Scientist: The target is a DUF1330 domain-containing protein from Bacteria, and the starting binder is a nanobody. Both chains are numbered sequentially from their first residue.
Target sequence: MAFEMLIGIEVSDEQGYRQYREAMMPILKSYGGKFGYDFVVSEVLKSQTPEAINRVFTLIFPDEKTKEAFFTDAEYAKVKERHFKPSVSSVTRISEFTS
Starting binder: QVQLVESGGGLVQPGGSLRLSCAASGIIFSKSAAGWYRQAPGKQRELVARSNVLGITKYADSVKGRFTISRDNDKSTVYLQMNSLKPEDTAVYYCNIIALINGFPDVIDSWGQGTQVTVSS

In silico complex, binder last:
């Protein structure tokens, strides 16, 4: 059973976001996590929330506790502060599900 | 509001033992990573031990076999059992909690006030 998150974000600094992805990937893999889908958004036709979305992806974890462990990891926290927060202006949590 | 209350520090002789406690409130402790760091005079703060949400632990090489981190989710408390203490363990010890809040991926990264551990003959 895998736990999957569908997330939309607004990337405001493409180079900084690329640096985030490079730095976070080893940490994500160490928890058995991976991306499932990863899209650049050409146009938002409908959204239930007001925040802009120009990137949509899924993150897949072996289970919910592993996801919780990843997001509370001390090294991930440093990567997020250094690269994610300066490069992403909003986060939309579209859905979560088990598969 | 997250509150961290540290206790258990003090003065001990080499070879002695101490147990540090850090009680957390205002968070979901079972969904939190917890750990201990230390800072000696003139040095940078360094990791001593961490326990993640899965219960996986990590220790600094200098304390392996002597220190044990543990947690009690019912009491929202993380412990550091310090055995076979050495003068080089003298430092201020800080509790750190990284807790999930209100929705992913938001966290609060909180630090205790620090507790002094002094190992001297």
All the structures and outcomes here are computed, so a change in binding means a predicted change, not one anybody measured. Round one replaces a residue in the binder's second loop, CDR2: Arg50Met. How does it do against the starting design?

Colleague: It ranks level with the start, so the start stays as the running best. Arg50 rests against the target's Ala74, a small helix residue, and Met50 makes no steady contact at all. Arg50 has no acidic partner on the target here, which may be why giving up its charge costs so little in the predictions.

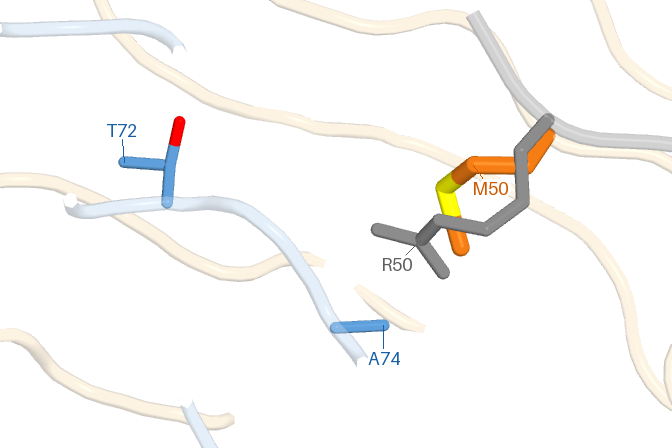
Close-up of Arg50Met, with the old side chain in gray, the new one in orange, and the target's Thr72 and Ala74 in blue. Here and below, any dashes link polar atoms that lie close in one sampled model; the text counts only contacts that most of the models share.

Scientist: The next round makes two replacements together, Ala33Leu/Val107Thr. Position 33 is in CDR1 and position 107 is near the end of CDR3. What happens?

Colleague: The pair ranks better than the start and becomes the running best. Ala33 touches only the target's Thr72, while Leu33 reaches both Thr72 and Ala74. At 107, Val lies lightly against Phe71 and Thr72, and Thr keeps that light touch and adds Lys80. Arg50 loses its contact with Ala74. The larger side chain at 33 may help by covering more of the helix, but the two changes came together, so the gain can't be assigned to either.

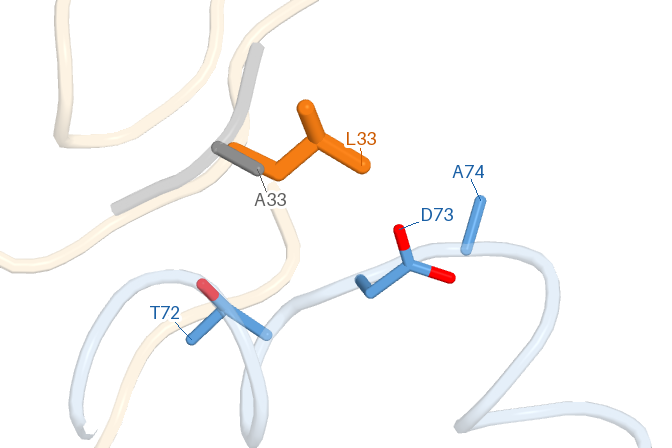
Close-up of Ala33Leu, with the target's Thr72, Asp73 and Ala74.

Scientist: Now a CDR3 replacement on top of those two: Pro105Ile. Does the backbone there still do its job?

Colleague: It does, and the design ranks better again, so Ile105 is carried forward in the new running best. Pro105 packs against the target's Val91, and its backbone hydrogen-bonds to Lys80. Ile105 keeps both and also packs on Phe71, a contact that Phe104 gives up. The backbones of Gly103 and Phe104 each gain a hydrogen bond to Lys67. A plausible reason for the gain is that a greasy side chain suits the hydrophobic pair of Phe71 and Val91.

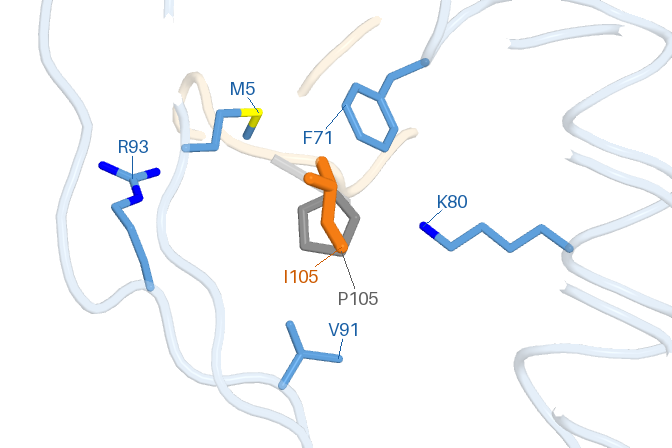
Close-up of Pro105Ile, with the target's Met5, Phe71, Lys80, Val91 and Arg93.

Scientist: Round four pairs a CDR1 replacement with a CDR3 one, Lys31Arg/Asn102Val. The first keeps the positive charge. What about the whole?

Colleague: The double variant ranks far below the running best, which is kept. Arg31 does everything Lys31 did, packing on the target's Glu68 and forming a salt bridge with it. At 102, though, the Asn backbone hydrogen-bonds to Arg93, and Val102 has no steady contact. Phe104 also loses its backbone bond to Lys67. Those lost bonds are the visible damage, which makes position 102 the likelier source of the drop, though neither replacement is tested alone here.

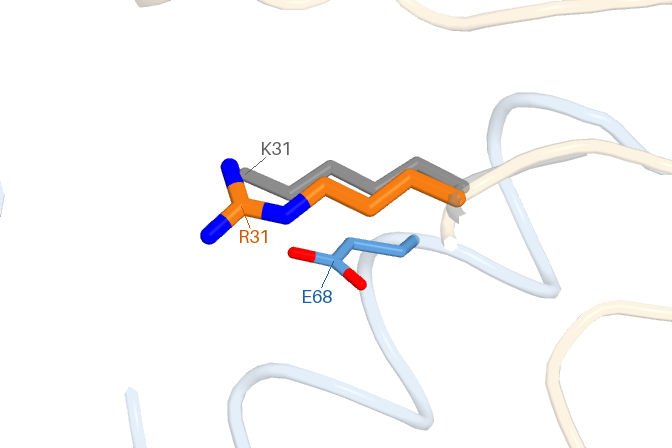
Close-up of Lys31Arg, with the target's Glu68.

Scientist: Another pair follows, Val53Tyr/Asn102Trp, putting a large aromatic residue in CDR2 and another in CDR3. Is there room for them?

Colleague: The pair is predicted to be very harmful, and the running best stands. In that design Val53 packs on the target's Glu68 and Ala69, and the backbone of Asn102 bonds to Arg93. The variant's modelled placement is too uncertain to read contacts from, so it can't be said what either aromatic residue does. Crowding is possible, since both are much bigger than what they replace, but this round can't separate them.

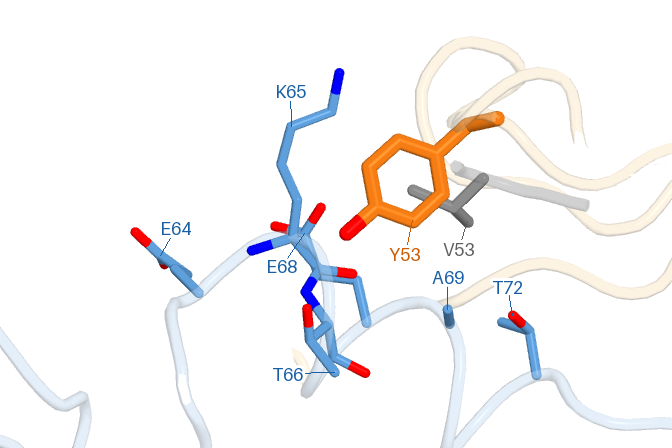
Close-up of Val53Tyr, the variant laid onto the earlier design's pose, with the target's Glu64, Lys65, Thr66, Glu68, Ala69 and Thr72.

Scientist: Back to a single replacement: Thr107Ile, at one of the positions already changed. Does polarity matter there?

Colleague: Apparently not much. It ranks level with the running best and isn't carried forward. Thr107 packs on the target's Thr72, and so does Ile107. Thr72 has both a methyl and a hydroxyl group, so it can plausibly sit beside either a polar or a greasy neighbour.

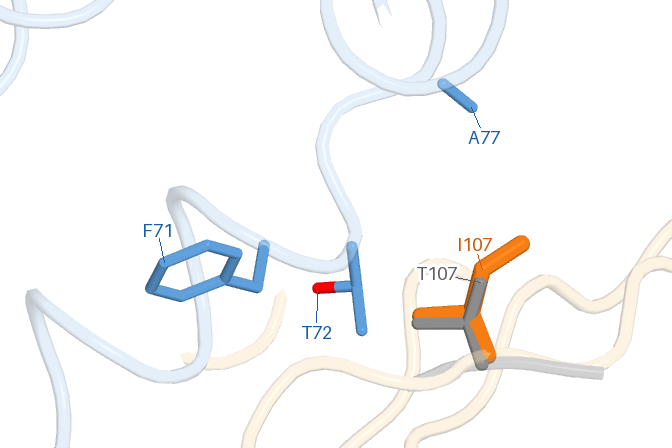
Close-up of Thr107Ile, with the target's Phe71, Thr72 and Ala77.

Scientist: Next is Phe104Asn, in the middle of CDR3. What does Phe104 do, and can Asn stand in for it?

Colleague: The Asn variant ranks worse, so Phe104 stays. Phe104 packs across the target's strands, on Met5, Ile7, Val91 and Arg93, and its backbone bonds to Lys67. Asn104 only grazes Lys67 and Arg93. Ile105 moves onto Met5 and Arg93 but leaves Val91, and Asn102 loses its backbone bond to Arg93. The likely reason is that a small polar side chain can't fill a mostly greasy patch that an aromatic ring covers well.

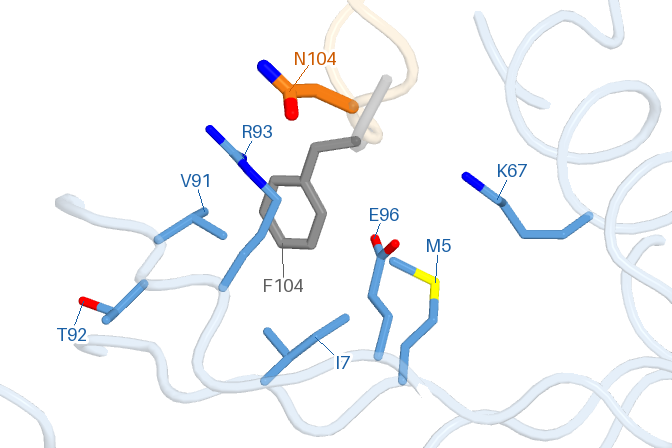
Close-up of Phe104Asn, with the target's Met5, Ile7, Lys67, Val91, Thr92, Arg93 and Glu96.

Scientist: Then the two neighbours of Phe104 change at once: Gly103Tyr/Ile105Leu. Leu is about as greasy as Ile, and Tyr is far larger than Gly. The result?

Colleague: It scores far below the running best, which doesn't change. The replaced residues keep their own contacts: Tyr103 still makes the backbone bond to Lys67, and Leu105 still packs on Phe71 and Val91 with its backbone bonded to Lys80. The losses are next door, where Asn102 gives up its bond to Arg93 and Phe104 its bond to Lys67. The bulk of Tyr may disturb the loop, but the round doesn't show which replacement is to blame.

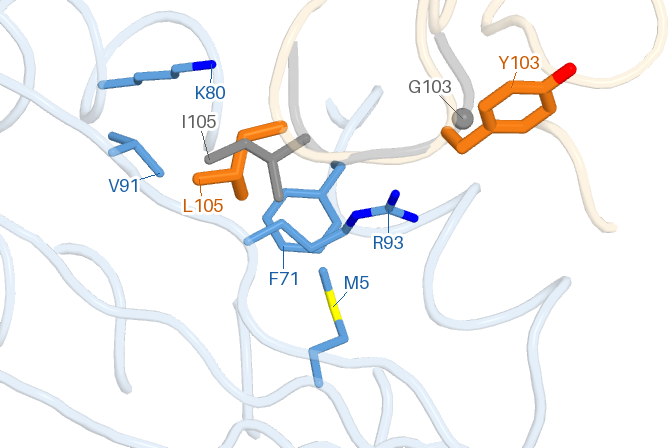
Close-up of Ile105Leu/Gly103Tyr, with the target's Met5, Phe71, Lys80, Val91 and Arg93.

Scientist: Round nine is Asp106Glu, also in CDR3. It swaps one acid for a slightly longer one. Does the length matter?

Colleague: Not in the predictions: the variant ranks on a par with the running best, and Asp106 is kept. Asp106 forms a salt bridge with the target's Lys80, and Glu106 forms the same one. The negative charge is probably what counts here, and both residues supply it.

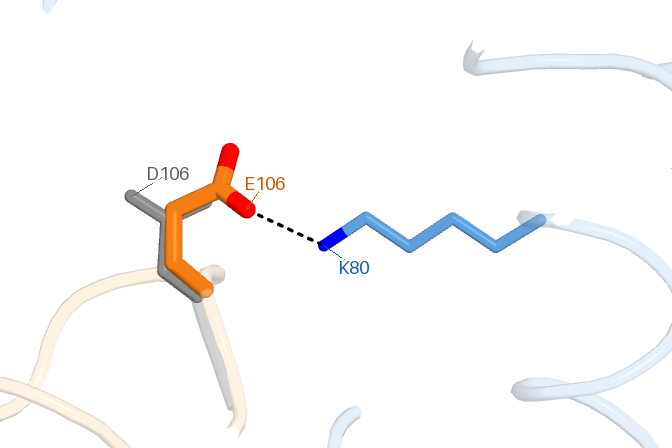
Close-up of Asp106Glu, with the target's Lys80.

Scientist: Now Ser32Ala, in CDR1, which removes a hydroxyl group. Was it doing anything?

Colleague: Little that shows. The replacement is predicted to be harmless, neither gaining nor losing rank, and the running best stays as it was. Ser32 only grazes the target's Thr72, and Ala32 has no steady contact. With so slight a contact to begin with, there was probably little to lose.

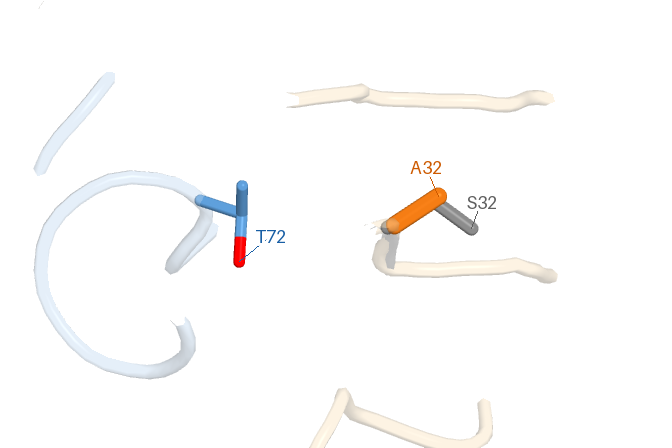
Close-up of Ser32Ala, with the target's Thr72.

Scientist: In CDR2, the next replacement is Leu54Pro. What does Leu54 hold on to, and what does Pro do instead?

Colleague: This one ranks far worse, and Leu54 is kept. Leu54 packs on the target's Lys65, Thr66 and Ala69, along one helix. In the variant, the whole nanobody is modelled in a different pose, where the backbone of Pro54 bonds to Arg82 and the helix contacts are gone. Pro is smaller and more rigid than Leu, which may be why the original placement isn't held.

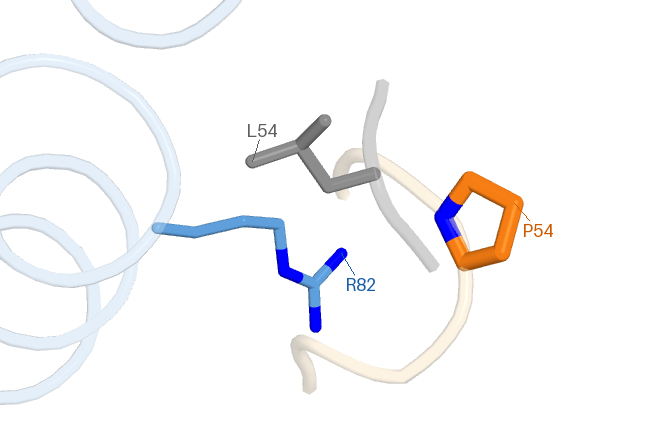
Close-up of Leu54Pro, the old binder laid onto the new pose, with the target's Arg82.

Scientist: Round twelve returns to CDR1 with Leu33Ile. The two side chains have the same atoms, branched differently. Is that a small change?

Colleague: Not by the predictions, which put it far below the running best, so Leu33 remains. Leu33 packs on the target's Thr72, Asp73 and Ala74, while Ile33 keeps only Thr72. The lost contacts go in the same direction as the result, but they look too modest to account for so large a drop.

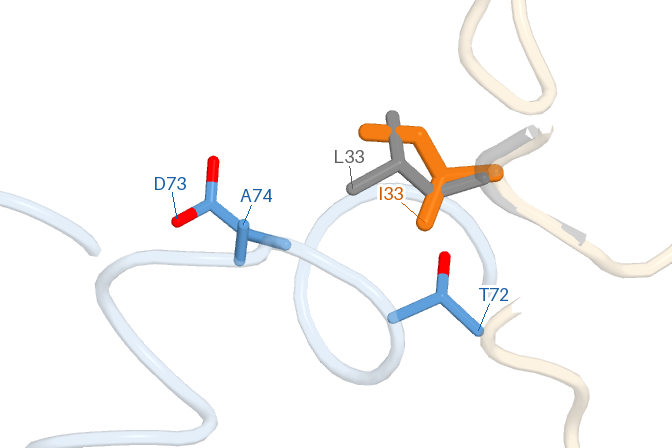
Close-up of Leu33Ile, with the target's Thr72, Asp73 and Ala74.

Scientist: Same position, very different chemistry: Leu33Glu. That puts a negative charge near the target's Asp73. How does it fare?

Colleague: It ranks about even with the running best, and Leu33 is retained. Glu33 still packs on Thr72 and Asp73, with its charge close to the like charge of Asp73. Its side chain also hydrogen-bonds to the backbone of Ala74, and Arg50 packs on Ala74 again. Perhaps the new hydrogen bond offsets the repulsion between the two acids.

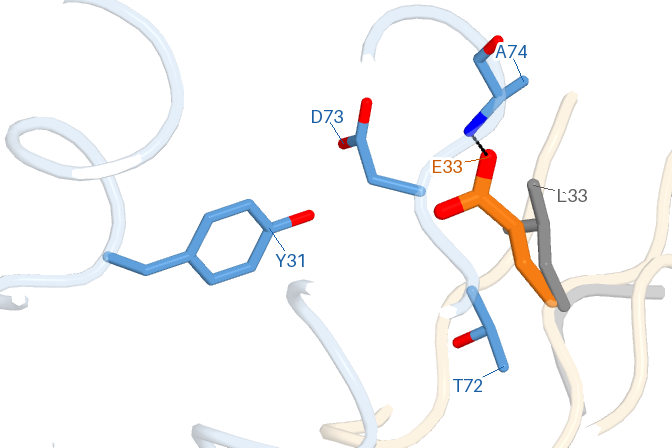
Close-up of Leu33Glu, with the target's Tyr31, Thr72, Asp73 and Ala74.

Scientist: Two CDR3 replacements come next, Phe104Tyr/Asp106His. Tyr keeps the ring and adds a hydroxyl group, while His gives up the acid. What do the predictions say?

Colleague: They rank the pair far lower than the running best, which carries on unchanged. At stake are Phe104's packing on the target's Met5, Ile7, Val91 and Arg93, its backbone bond to Lys67, and Asp106's salt bridge with Lys80. The variant's pose isn't modelled with confidence, so its contacts can't be compared. His can't supply the negative charge that pairs with Lys80, which may contribute, but the share due to Tyr104 is unknown.

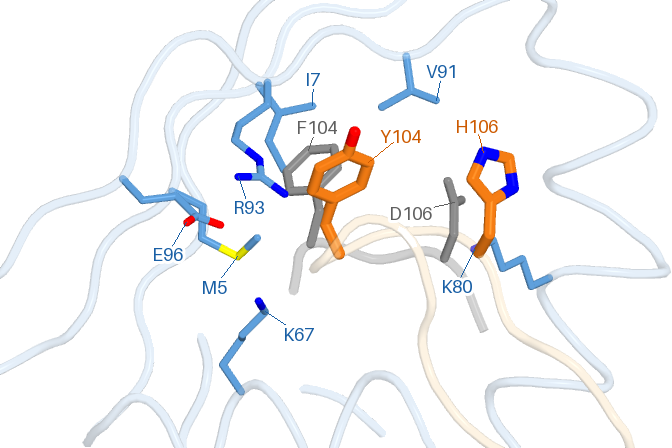
Close-up of Phe104Tyr/Asp106His, the variant laid onto the earlier design's pose, with the target's Met5, Ile7, Lys67, Lys80, Val91, Arg93 and Glu96.

Scientist: Round fifteen is Gly103Asn/Phe104Leu. Leu is greasy like Phe but has no ring. Is greasiness enough at 104?

Colleague: The pair ranks worse, so neither replacement is adopted. Leu104 keeps the backbone bond to the target's Lys67 but none of Phe104's packing. The backbone of Asn103 bonds to Arg93 instead of Lys67, and Asn102 loses its own bond to Arg93. Ile105 picks up Met5 and Arg93 but drops Val91 and its bond to Lys80. Leu is smaller than Phe and may not span the patch, though Asn103 could share the blame.

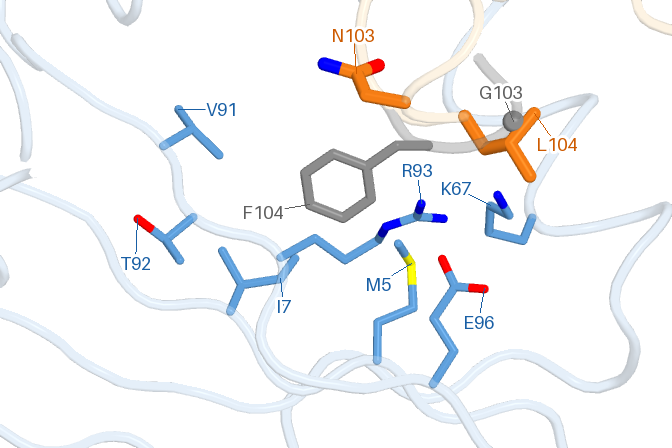
Close-up of Phe104Leu/Gly103Asn, with the target's Met5, Ile7, Lys67, Val91, Thr92, Arg93 and Glu96.

Scientist: Then Leu33Ala, which puts the starting residue back at 33 while Thr107 and Ile105 stay. What does that tell us?

Colleague: It ranks level with the running best, which keeps Leu33. Ala33 touches only the target's Thr72, but Arg50 returns to Ala74 and the backbone of Ser30 gains a bond to Lys65, which may make up the difference. It also deepens the puzzle of Leu33Ile: Ala33 is left with the same single contact as Ile33, yet it isn't penalised. The contacts at 33 don't explain why Ile fares so badly.

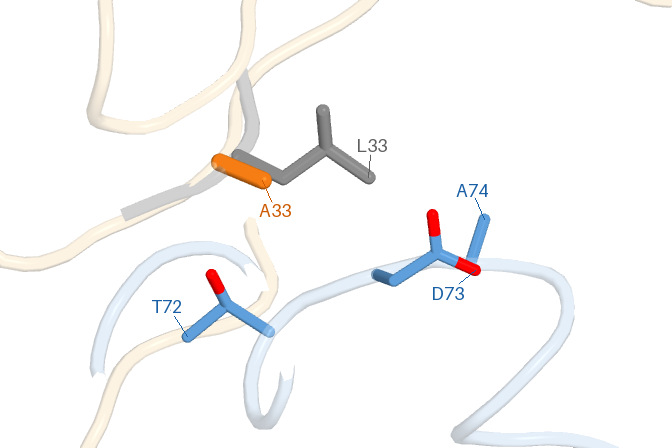
Close-up of Leu33Ala, with the target's Thr72, Asp73 and Ala74.

Scientist: Next is Gly103Asp, alone this time. It places an acid in a stretch of CDR3 that faces the target's Lys67 and Arg93. Any effect?

Colleague: No real change in rank, so Gly103 stays. The backbone of Asp103 keeps the bond to Lys67 and adds one to Arg93, while Asn102 loses its bond to Arg93. One bond replaces another, which fits the level result.

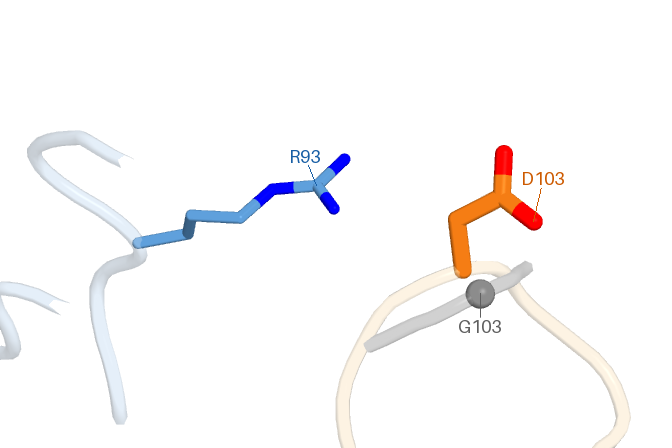
Close-up of Gly103Asp, with the target's Arg93.

Scientist: Another CDR3 pair: Leu100Ile/Asp106Asn. Asn is close to Asp in size but has no charge. How does that one rank?

Colleague: Below the running best, by a plain margin, so it's dropped. Ile100 keeps Leu100's packing on the target's Glu68 and adds Thr72. Asn106 only skims Lys80, where Asp106 had a salt bridge. Elsewhere Gly103 loses its backbone bond to Lys67, and Ile105 comes off Val91. The missing charge at 106 is a reasonable suspect, but Ile100 can't be cleared, because the two were changed together.

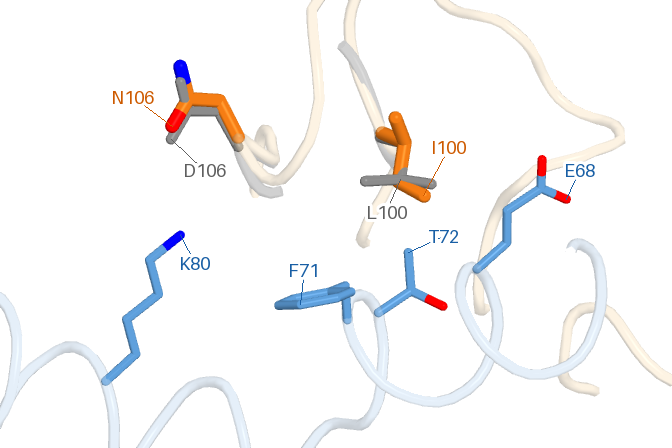
Close-up of Leu100Ile/Asp106Asn, with the target's Glu68, Phe71, Thr72 and Lys80.

Scientist: And Val53Tyr by itself, without the Trp at 102 that came with it earlier?

Colleague: It ranks far worse even alone, and Val53 is kept. Here the contacts can be read: Tyr53 packs on the target's Lys65 and Glu68 but loses Ala69. Tyr is probably too bulky for the close fit Val53 has against small Ala69. So Tyr53 is enough to sink a design in the predictions, and what Trp102 added in the earlier pair remains unknown.

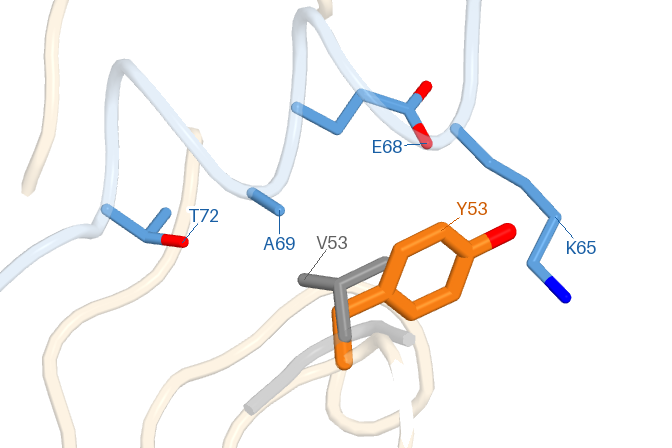
Close-up of Val53Tyr, with the target's Lys65, Glu68, Ala69 and Thr72.

Scientist: Which design comes out on top, then?

Colleague: The one holding Ala33Leu, Val107Thr and Pro105Ile. It ranks far better than the starting design, and its interface is modelled with confidence.
Final design: QVQLVESGGGLVQPGGSLRLSCAASGIIFSKSLAGWYRQAPGKQRELVARSNVLGITKYADSVKGRFTISRDNDKSTVYLQMNSLKPEDTAVYYCNIIALINGFIDTIDSWGQGTQVTVSS

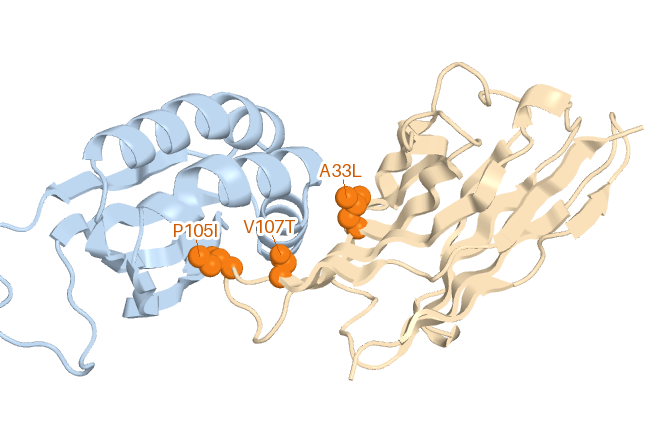
The whole final complex, with the target in pale blue, the binder in pale orange, and the side chains that differ from the start as orange spheres.

Scientist: What does this target want from a binder, as far as the predictions go?

Colleague: They favor a greasy centre in CDR3 with charges placed around it. Position 104 wants a large aromatic: Phe covers the target's Met5, Ile7 and Val91, Asn ranks worse, and Leu and Tyr did poorly in pairs. Next to it, Ile105 is preferred to Pro against Phe71 and Val91, while Leu is only tested alongside Tyr103.

Scientist: And the charges?

Colleague: An acid at 106 pairs with the target's Lys80. Asp and Glu rank alike, and both variants without the charge fell, though each carried a second replacement. On the other side, Lys31 pairs with Glu68. Arg makes the same salt bridge, but its only trial was alongside Val102.

Scientist: What about CDR2?

Colleague: It needs compact, greasy residues against the helix: Val at 53 and Leu at 54. Avoid Tyr at 53 and Pro at 54.

Scientist: Where is there freedom?

Colleague: Position 33 accepts Leu, Ala or Glu at equal rank, but not Ile, for reasons the contacts don't show. Thr and Ile are equivalent at 107, and Arg50Met and Ser32Ala cost nothing. Gly or Asp will do at 103, where the backbone bond to Lys67 matters more than the side chain seems to. At 102 it's also the backbone that makes contact, with Arg93. Both replacements there came in pairs that ranked far worse, so keeping Asn is the cautious choice. Ile98, on Thr72 and Ala74, was never varied, and Leu100, on Glu68, was changed only together with 106, so those two are best left alone until tested singly.